# Fitting a nanobody to a bacterial N-acetyltransferase

The starting design is a 119-residue nanobody that lies across a helix and the neighbouring strands of its target, a bacterial N-acetyltransferase.

Target sequence: MAPGTIRTARETDLPDIVAIYNASIPGRLATADTEPVTVAQRADWFRSFDPSSRPLWVLEEGGEVRAWLSLRSFYGRPAYHRTVEMAVYVASEYQRRGYAGRLLAHALEAAPGLGIATLLAFVFAHNGPSVDLFMRHGFAGWGRLPRVAELDGVERDLLILGRRL

Starting nanobody: QVQLVESGGGLVQAGGSLRLSCAASGSTLSDSDVGWYRQAPGKQRELVATIILKDFTRYADSVKGRFTISRDNAKNTVYLQMNSLKPEDTAVYYCRHILVTADANYIYWGQGTQVTVSS

A model of the two together, with the target as the first chain:
């Protein structure tokens, strides 16, 4: 079992959240952003979360943020209010220690109490570790959007992985 | 009730081949994501191969090029062809089935079949 504590993110965590996100960009696996973002650019993004409905959680170990998970509204229209998209990121030196799985399990347990019935993950088809993570936690392939992304001149498919609660 | 039954494991010399089968009853493979996992003594269960969305396959790096997952929907059976076997492939191999319904995804595991690769 991986050590550490899962809690709601605080704004003082944002530099660490941004650093973990930016570290994922060079691998061309996890994110559609191709250039680093700044803390200032992500301030409004951070403030859009609401712990009672659309949380942002961190996994903290020894006072350091090791991983984070976000739940955001899918598409933003009222009919989808019970559907969220999930993103999870782990600091590169702490990958494969079960941190992503712990955050994902936490989110699955909390989601019904937040009024959430459906969780979606949008994962590049070539991101094998992420696909495996979600499928290990009961997500299934619900869709494939062929060639909708371009990373360094290479067209990539986006998978839609889904789980009903 | 959904049941998964693995077969085809056994003892084989390094460089040899085995074909594992996973017969499903109580559900239809065409509505499901399917895969093979393995667990060596003292290690965590790890992904070997999956098929999702009917034909999207993914393999663990350690087996890519040596193992092939396939399915026969008419026989409701998933296969794992294992070629060029190595001692590090020794493990219990489990079939996993994710049945997608309107209400939920349901995860089913088989009981496992032992594969032992001697040097």

Numbering is sequential along each chain and follows no antibody scheme. Every residue named here from 125 upward is the target's, and all others are the nanobody's.

Leu47, Ile52 and Arg58 rest on the target's helix at Gly128, Val131, Asp132 and Met135. Leu53 covers the strand from Gly141 to Arg144, while Asp33, Arg96 and Asn105 form hydrogen bonds to the target's backbone. All structures and binding outcomes here are computed, not measured.

## The CDR2 and CDR3 contacts

Phe56 in CDR2 lies against the target's Ala125 and Leu159. Would F56W be worth keeping?

Yes, predicted binding improves, and this design becomes the running best. Trp56 keeps both contacts and reaches Arg144, while Ile98 gains a contact with Gly138. The larger ring probably covers this patch more fully.

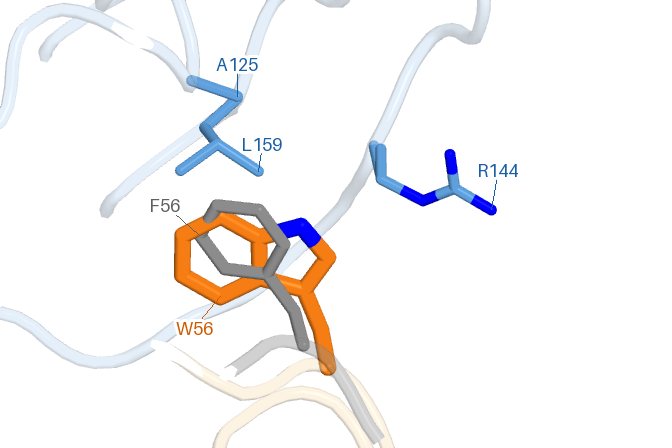
F56W, with the old side chain in gray, the new one in orange, and the target's Ala125, Arg144 and Leu159 in blue. These views use one predicted model apiece and draw its polar contacts as dashes; only those that persist from model to model count as bonds in the text.

Ala104 in CDR3 only grazes the target's Arg164. Does A104L do anything to binding?

Yes, it is predicted to weaken it, so alanine stays. The nanobody cannot be placed reliably on the target, which leaves no contacts to explain the loss.

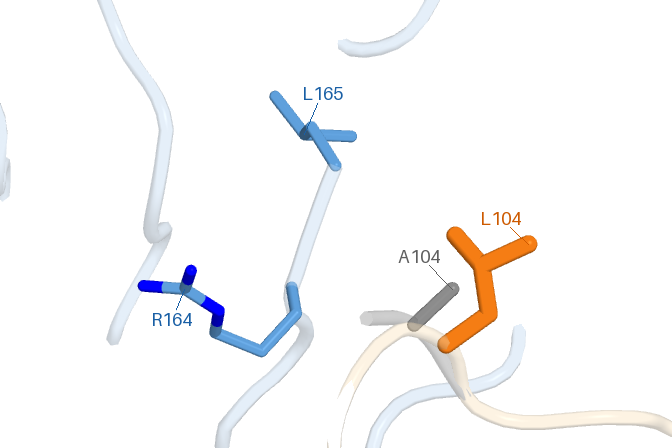
A104L beside the target's Arg164 and Leu165.

Arg96, at the base of CDR3, hydrogen-bonds to the backbone of the target's Met135. Is R96H a good idea or a bad one?

A good one: predicted affinity rises, and the substitution is carried forward. His96 only brushes Met135, but Ile98 now meets that methionine and Ile107 meets His137. A shorter side chain may let its neighbours settle closer.

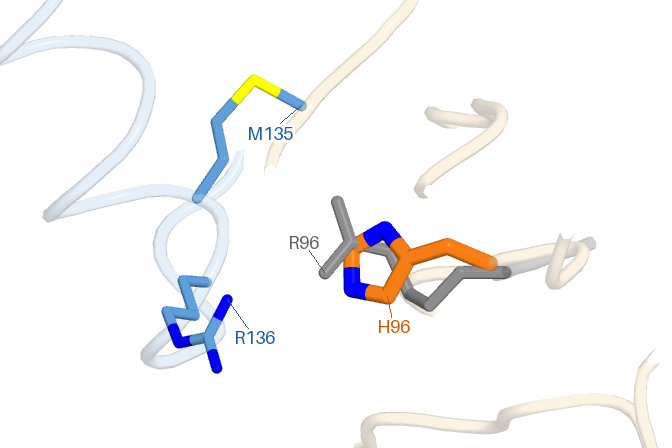
R96H near the target's Met135 and Arg136.

Asn105 in CDR3 hydrogen-bonds to the target's backbone at Gly138, Gly162 and Arg164, leans on Arg163, and also pairs its own backbone with Arg164. Would N105Q outcompete the running best?

No, it is expected to lose and is set aside. Gln105 keeps the bonds to Gly138 and Gly162 and adds one to Trp142, but gives up Arg163 and Arg164. The extra methylene may push the loop away from that strand.

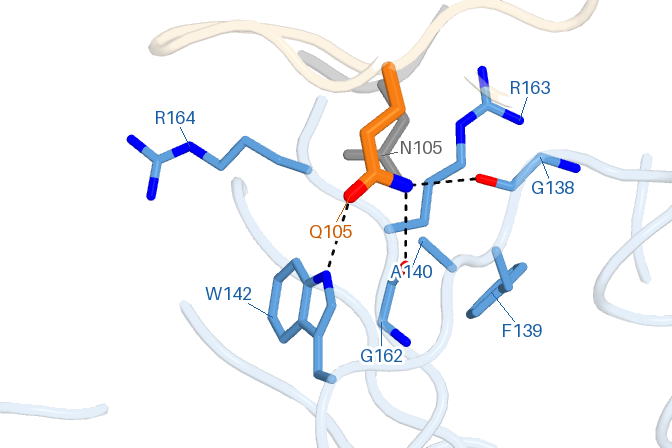
N105Q among the target's Gly138, Trp142, Gly162, Arg163 and Arg164.

Ala104 now sits just within reach of the target's Arg164 and Leu165. Would A104D be worth adopting?

Not especially; modelled binding barely changes, and the running best stands. Asp104 forms a salt bridge with Arg163, but the backbone pairing between Asn105 and Arg164 disappears. The gain and loss may cancel.

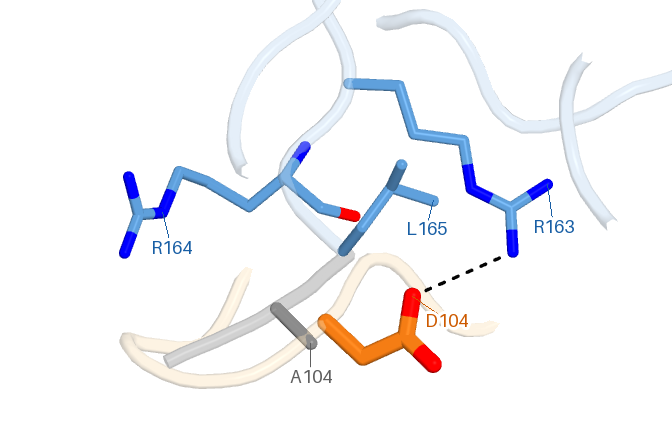
A104D with the target's Arg163, Arg164 and Leu165.

## Across the target's helix and strands

In CDR2, Trp56 covers the target's Ala125, Arg144 and Leu159, while Arg58 lies on Gly128 and Val131, hydrogen-bonds to the Gly128 backbone and forms a salt bridge with Asp132. In CDR3, Val100 skims Ala140 and Trp142, and Ile107 touches His137 and Gly138. Do W56V, R58K, V100L and I107L together affect binding?

Yes, they weaken it greatly in the prediction, and none is kept. No dependable binding arrangement emerges. Losing the large ring at 56 is a plausible cause, but the substitutions cannot be separated.

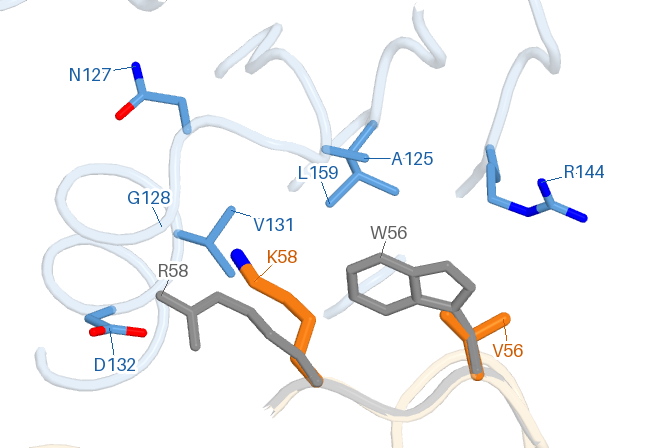
R58K and W56V, overlaid on the earlier design's pose, near the target's Ala125, Gly128, Val131, Asp132, Arg144 and Leu159.

Thr28 in CDR1 makes no lasting contact, whereas Asn105 holds the target at Gly138 and from Gly162 to Arg164. Is T28S with N105Q a good idea or a bad one?

A bad one; computed binding drops, and the pair is left out. Ser28 stays off the target, and Gln105 again trades Arg163 and Arg164 for Trp142. That trade probably explains the loss, since N105Q alone behaves alike.

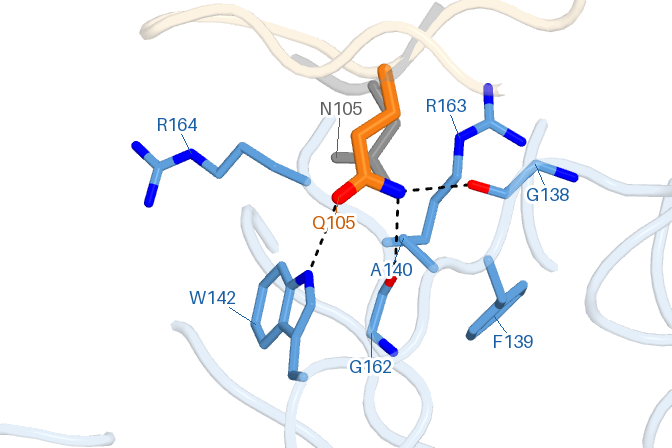
N105Q beside the target's Gly138, Trp142 and Gly162 to Arg164.

Ile52 in CDR2 nestles against the target's Met135 and Gly141. Would I52E outcompete the running best?

No, it is predicted to lose by a wide margin, so isoleucine stays. The variant has no convincing placement. Glutamate probably pays heavily for burying a charge against nonpolar methionine.

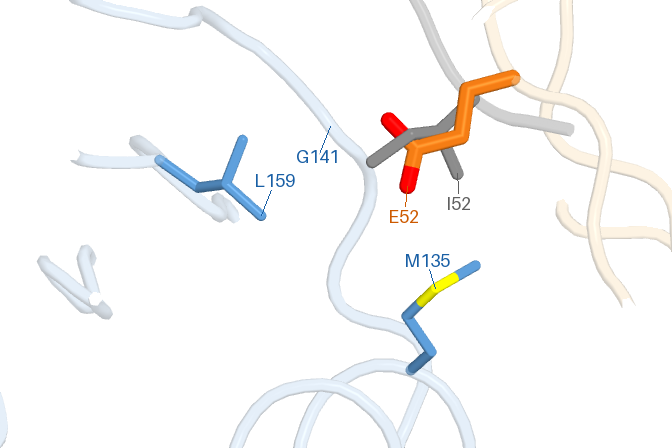
I52E, overlaid on the earlier design's pose, with the target's Met135, Gly141 and Leu159.

Thr28 is clear of the target, Arg58 engages Gly128, Val131 and Asp132, Asn105 holds Gly138 and Gly162 to Arg164, and Ile107 meets His137 and Gly138. Would T28S, R58M, N105Q and I107L be worth keeping together?

Yes, predicted binding improves, and all four enter the running best. Met58 keeps the contacts with Gly128 and Val131 without arginine's polar bonds. Gln105 bonds to Gly138, Gly162 and Trp142 and now also rests on Trp142. Leu107 lightly touches Met135, Arg136 and Gly138, and Ser28 remains free.

The framework gains too: Tyr37 bonds to the backbone of Asp132 and Arg136, and Leu47 reaches Val131. Since N105Q loses both alone and with T28S, the benefit probably depends on R58M, I107L or both, perhaps by letting the framework approach the helix.

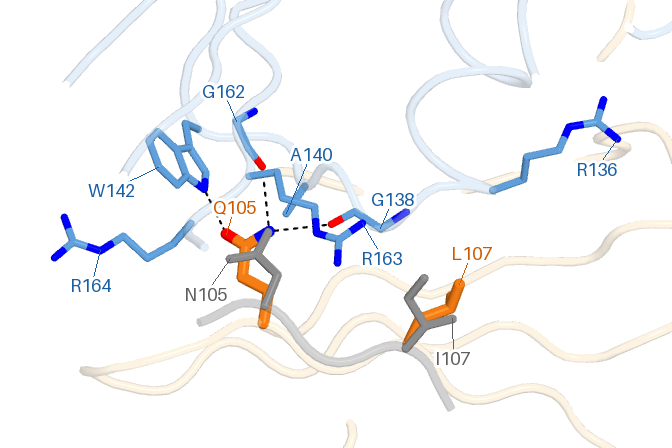
N105Q and I107L near the target's Arg136, Gly138, Trp142 and Gly162.

Trp56 spans the target's Ala125, Arg144 and Leu159, and Met58 lies on Gly128 and Val131. Do W56Y and M58R make any difference?

Yes, modelled binding becomes much weaker, and both are discarded. Tyr56 misses Ala125, while Arg58 bonds to that residue's backbone and touches Val131. The contacts of Tyr37 with Asp132 and Leu47 with Val131 vanish. This fits the idea that Met58 helps seat the framework, though the smaller ring may share the blame.

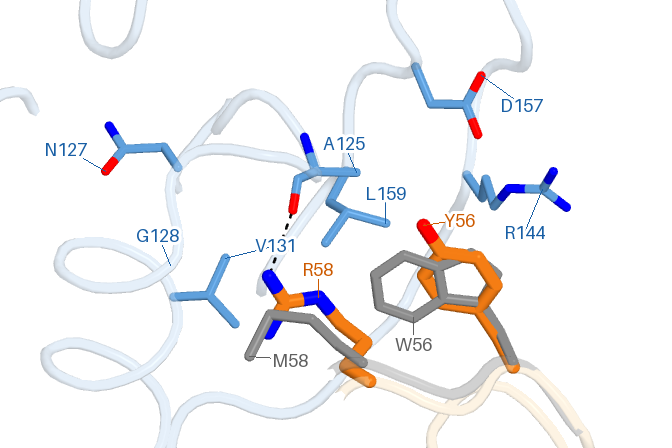
W56Y and M58R with the target's Ala125, Gly128, Val131, Arg144 and Leu159.

## Along the CDR3 loop

Ala102 has no persistent contact with the target. Is A102S a good idea or a bad one?

Neither, really: predicted binding holds steady, and alanine stays. Ser102 also finds no partner. Framework Trp109 loses its contact with the target's Arg136, apparently at little cost.

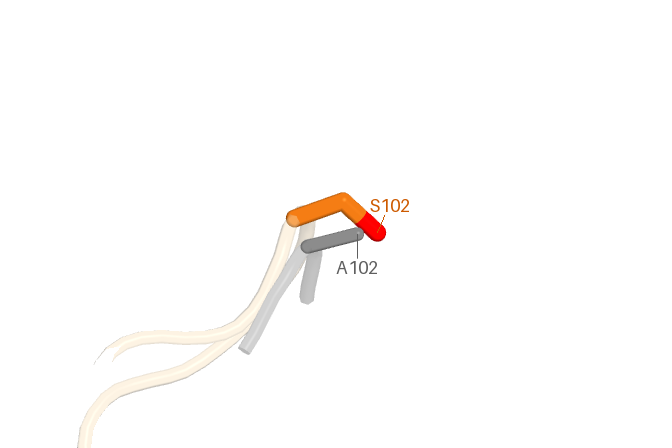
A102S, with no target residue close enough to be drawn.

Neither Leu99 nor Tyr106 consistently touches the target. Would a design with L99D and Y106P outcompete the running best?

Yes, it is expected to, and it takes over. Asp99 and Pro106 also stay off the target, so contacts do not explain the gain. Proline restricts the backbone and might steady the loop, but neither substitution is tested alone.

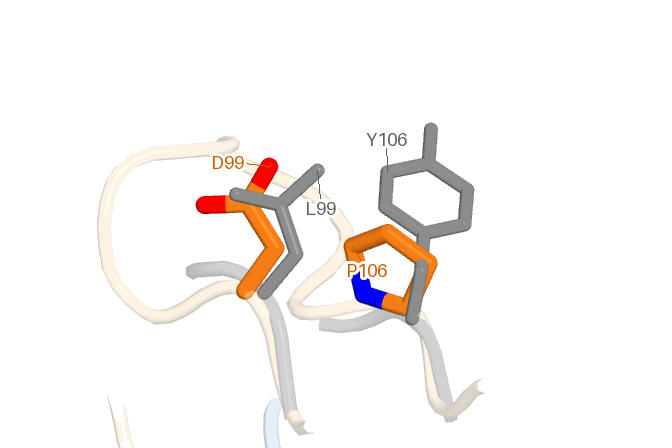
L99D and Y106P, with no target residue near enough to show.

## Around the target's Gly141 strand

Leu53 in CDR2 lies along the target from Gly141 to Arg144, and Asp103 in CDR3 grazes Arg164. Would L53F with D103E be worth keeping?

No, predicted binding declines, and the running best is unchanged. Phe53 keeps the strand contacts and adds Leu159, Asp33 gains Met135, and Glu103 still grazes Arg164. The added contacts do not explain the decline, although a rigid ring may fit less comfortably than leucine.

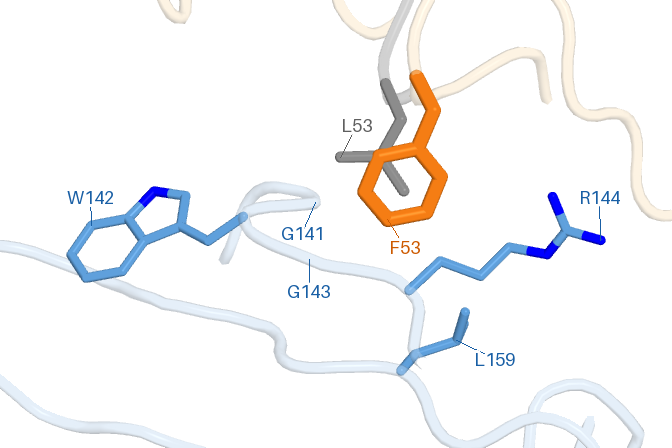
L53F against the target's Gly141 to Arg144 and Leu159.

With Leu53 still on that strand and Asp103 still at the edge of Arg164, do L53E and D103A do anything to binding?

Yes, they sharply weaken computed binding and are dropped. Glu53 bonds to the backbone of Trp142 and Gly143 but fits closely only against Gly143. Ala103 remains marginal at Arg164, and Asp33 again gains Met135. The likelier cause is lost nonpolar cover at 53, which the hydrogen bonds may not repay.

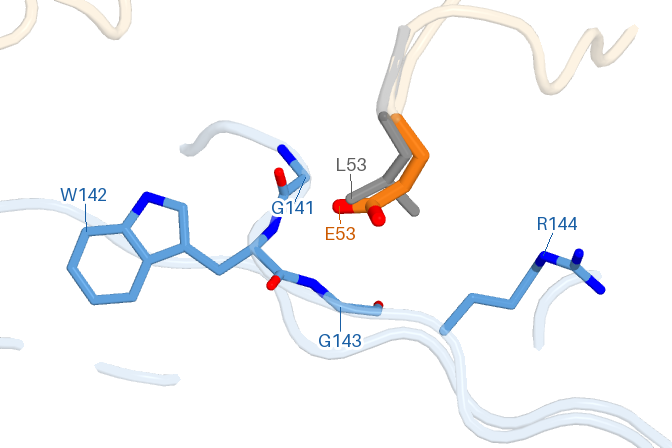
L53E along the target's Gly141, Trp142, Gly143 and Arg144.

Asp33 in CDR1 touches the target's Ala140 and bonds to the Gly141 backbone, and Thr50 in CDR2 touches Met135. In CDR3, Ile98 contacts Met135, Gly138 and Ala140, and Leu107 contacts Gly138. Is combining D33L, T50D, I98L and L107Y a good idea or a bad one?

A bad one; predicted affinity falls steeply, and nothing is carried forward. The nanobody's position becomes uncertain. Removing a hydrogen bond and putting a charge beside Met135 could both hurt, but no single cause can be assigned.

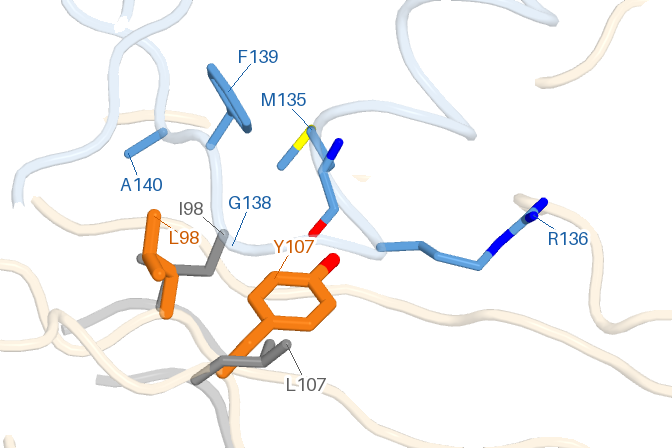
L107Y and I98L, overlaid on the earlier design's pose, near the target's Met135, Arg136, Gly138 and Ala140.

Ile52 still bridges the target's Met135 and Gly141. Would I52V beat the running best?

No, it is predicted to lose and is not kept. Val52 holds Met135 but no longer reaches Gly141. Being nonpolar seems insufficient here, as one missing carbon probably leaves a gap.

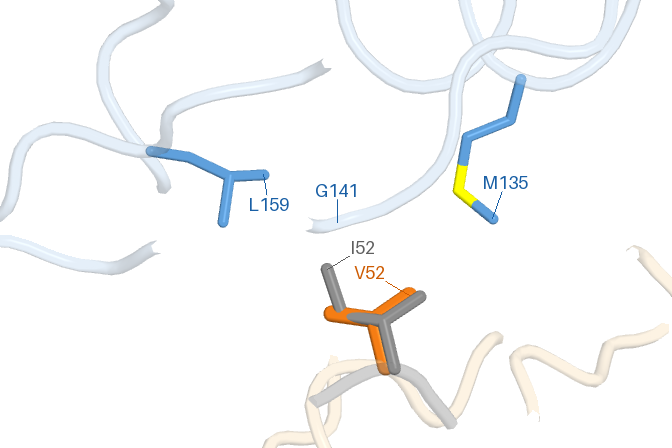
I52V beside the target's Met135, Gly141 and Leu159.

Asp33 rests on the target's Ala140 and bonds to the backbone of Gly141. Would D33E be worth adopting?

No, modelled binding declines severely, so aspartate stays. Glu33 makes the same contacts, which leaves the loss unexplained. Its longer side chain may maintain them only under strain.

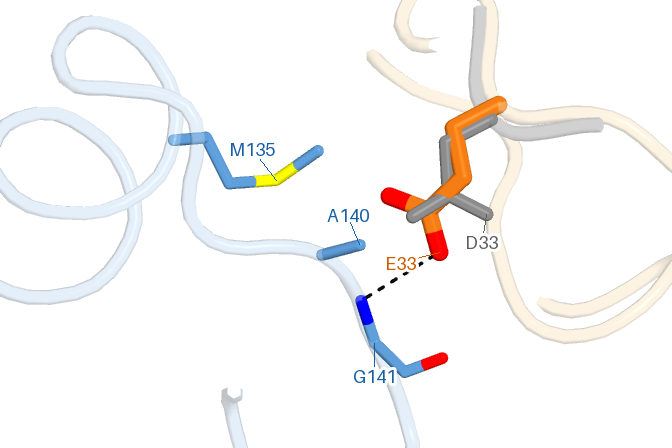
D33E with the target's Met135, Ala140 and Gly141.

Leu53 covers the target's Gly141 to Arg144, and Met58 touches Val131. Do L53S and M58Q change binding at all?

Yes, they are predicted to weaken it greatly, and the running best stands. No reliable complex emerges. Both replace nonpolar contact residues with polar ones, so either or both could be responsible.

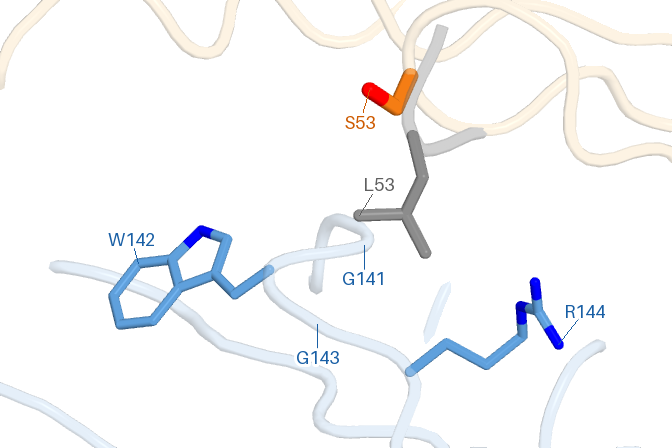
L53S, overlaid on the earlier design's pose, beside the target's Gly141 to Arg144.

## The whole interface

The best design overall carries T28S, F56W, R58M, R96H, L99D, N105Q, Y106P and I107L. It is predicted to bind far better than the starting design, and its interface is modelled with confidence.

Final nanobody: QVQLVESGGGLVQAGGSLRLSCAASGSSLSDSDVGWYRQAPGKQRELVATIILKDWTMYADSVKGRFTISRDNAKNTVYLQMNSLKPEDTAVYYCHHIDVTADAQPLYWGQGTQVTVSS

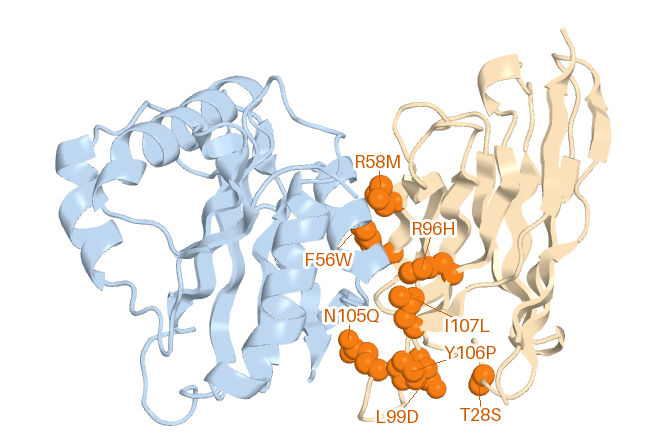
The final complex, with the target in pale blue, the nanobody in pale orange, and side chains that differ from the start as orange spheres.

What does this target want from a binder? The predictions favor well-fitted nonpolar side chains over its helix and strands: isoleucine at 52 between Met135 and Gly141, leucine at 53 along Gly141 to Arg144, and tryptophan at 56 across Ala125, Arg144 and Leu159. Thr50, His96 and Ile98 surround Met135, with histidine preferred to arginine at 96.

They also favor hydrogen bonds to the target's backbone, from a short aspartate at 33 to Gly141 and from an amide at 105 to Gly138 and Gly162. Framework residues Tyr37, Arg45, Leu47 and Trp109 hold the helix. Met58, Gln105 and Leu107 are supported only in combination, as are Asp99 and Pro106 away from the contact surface.

The predictions argue against a charged or shorter side chain at 52, a longer acid at 33 and leucine at 104. With less certainty, because other substitutions accompany them, they also discourage polar or aromatic replacements at 53 and smaller side chains at 56.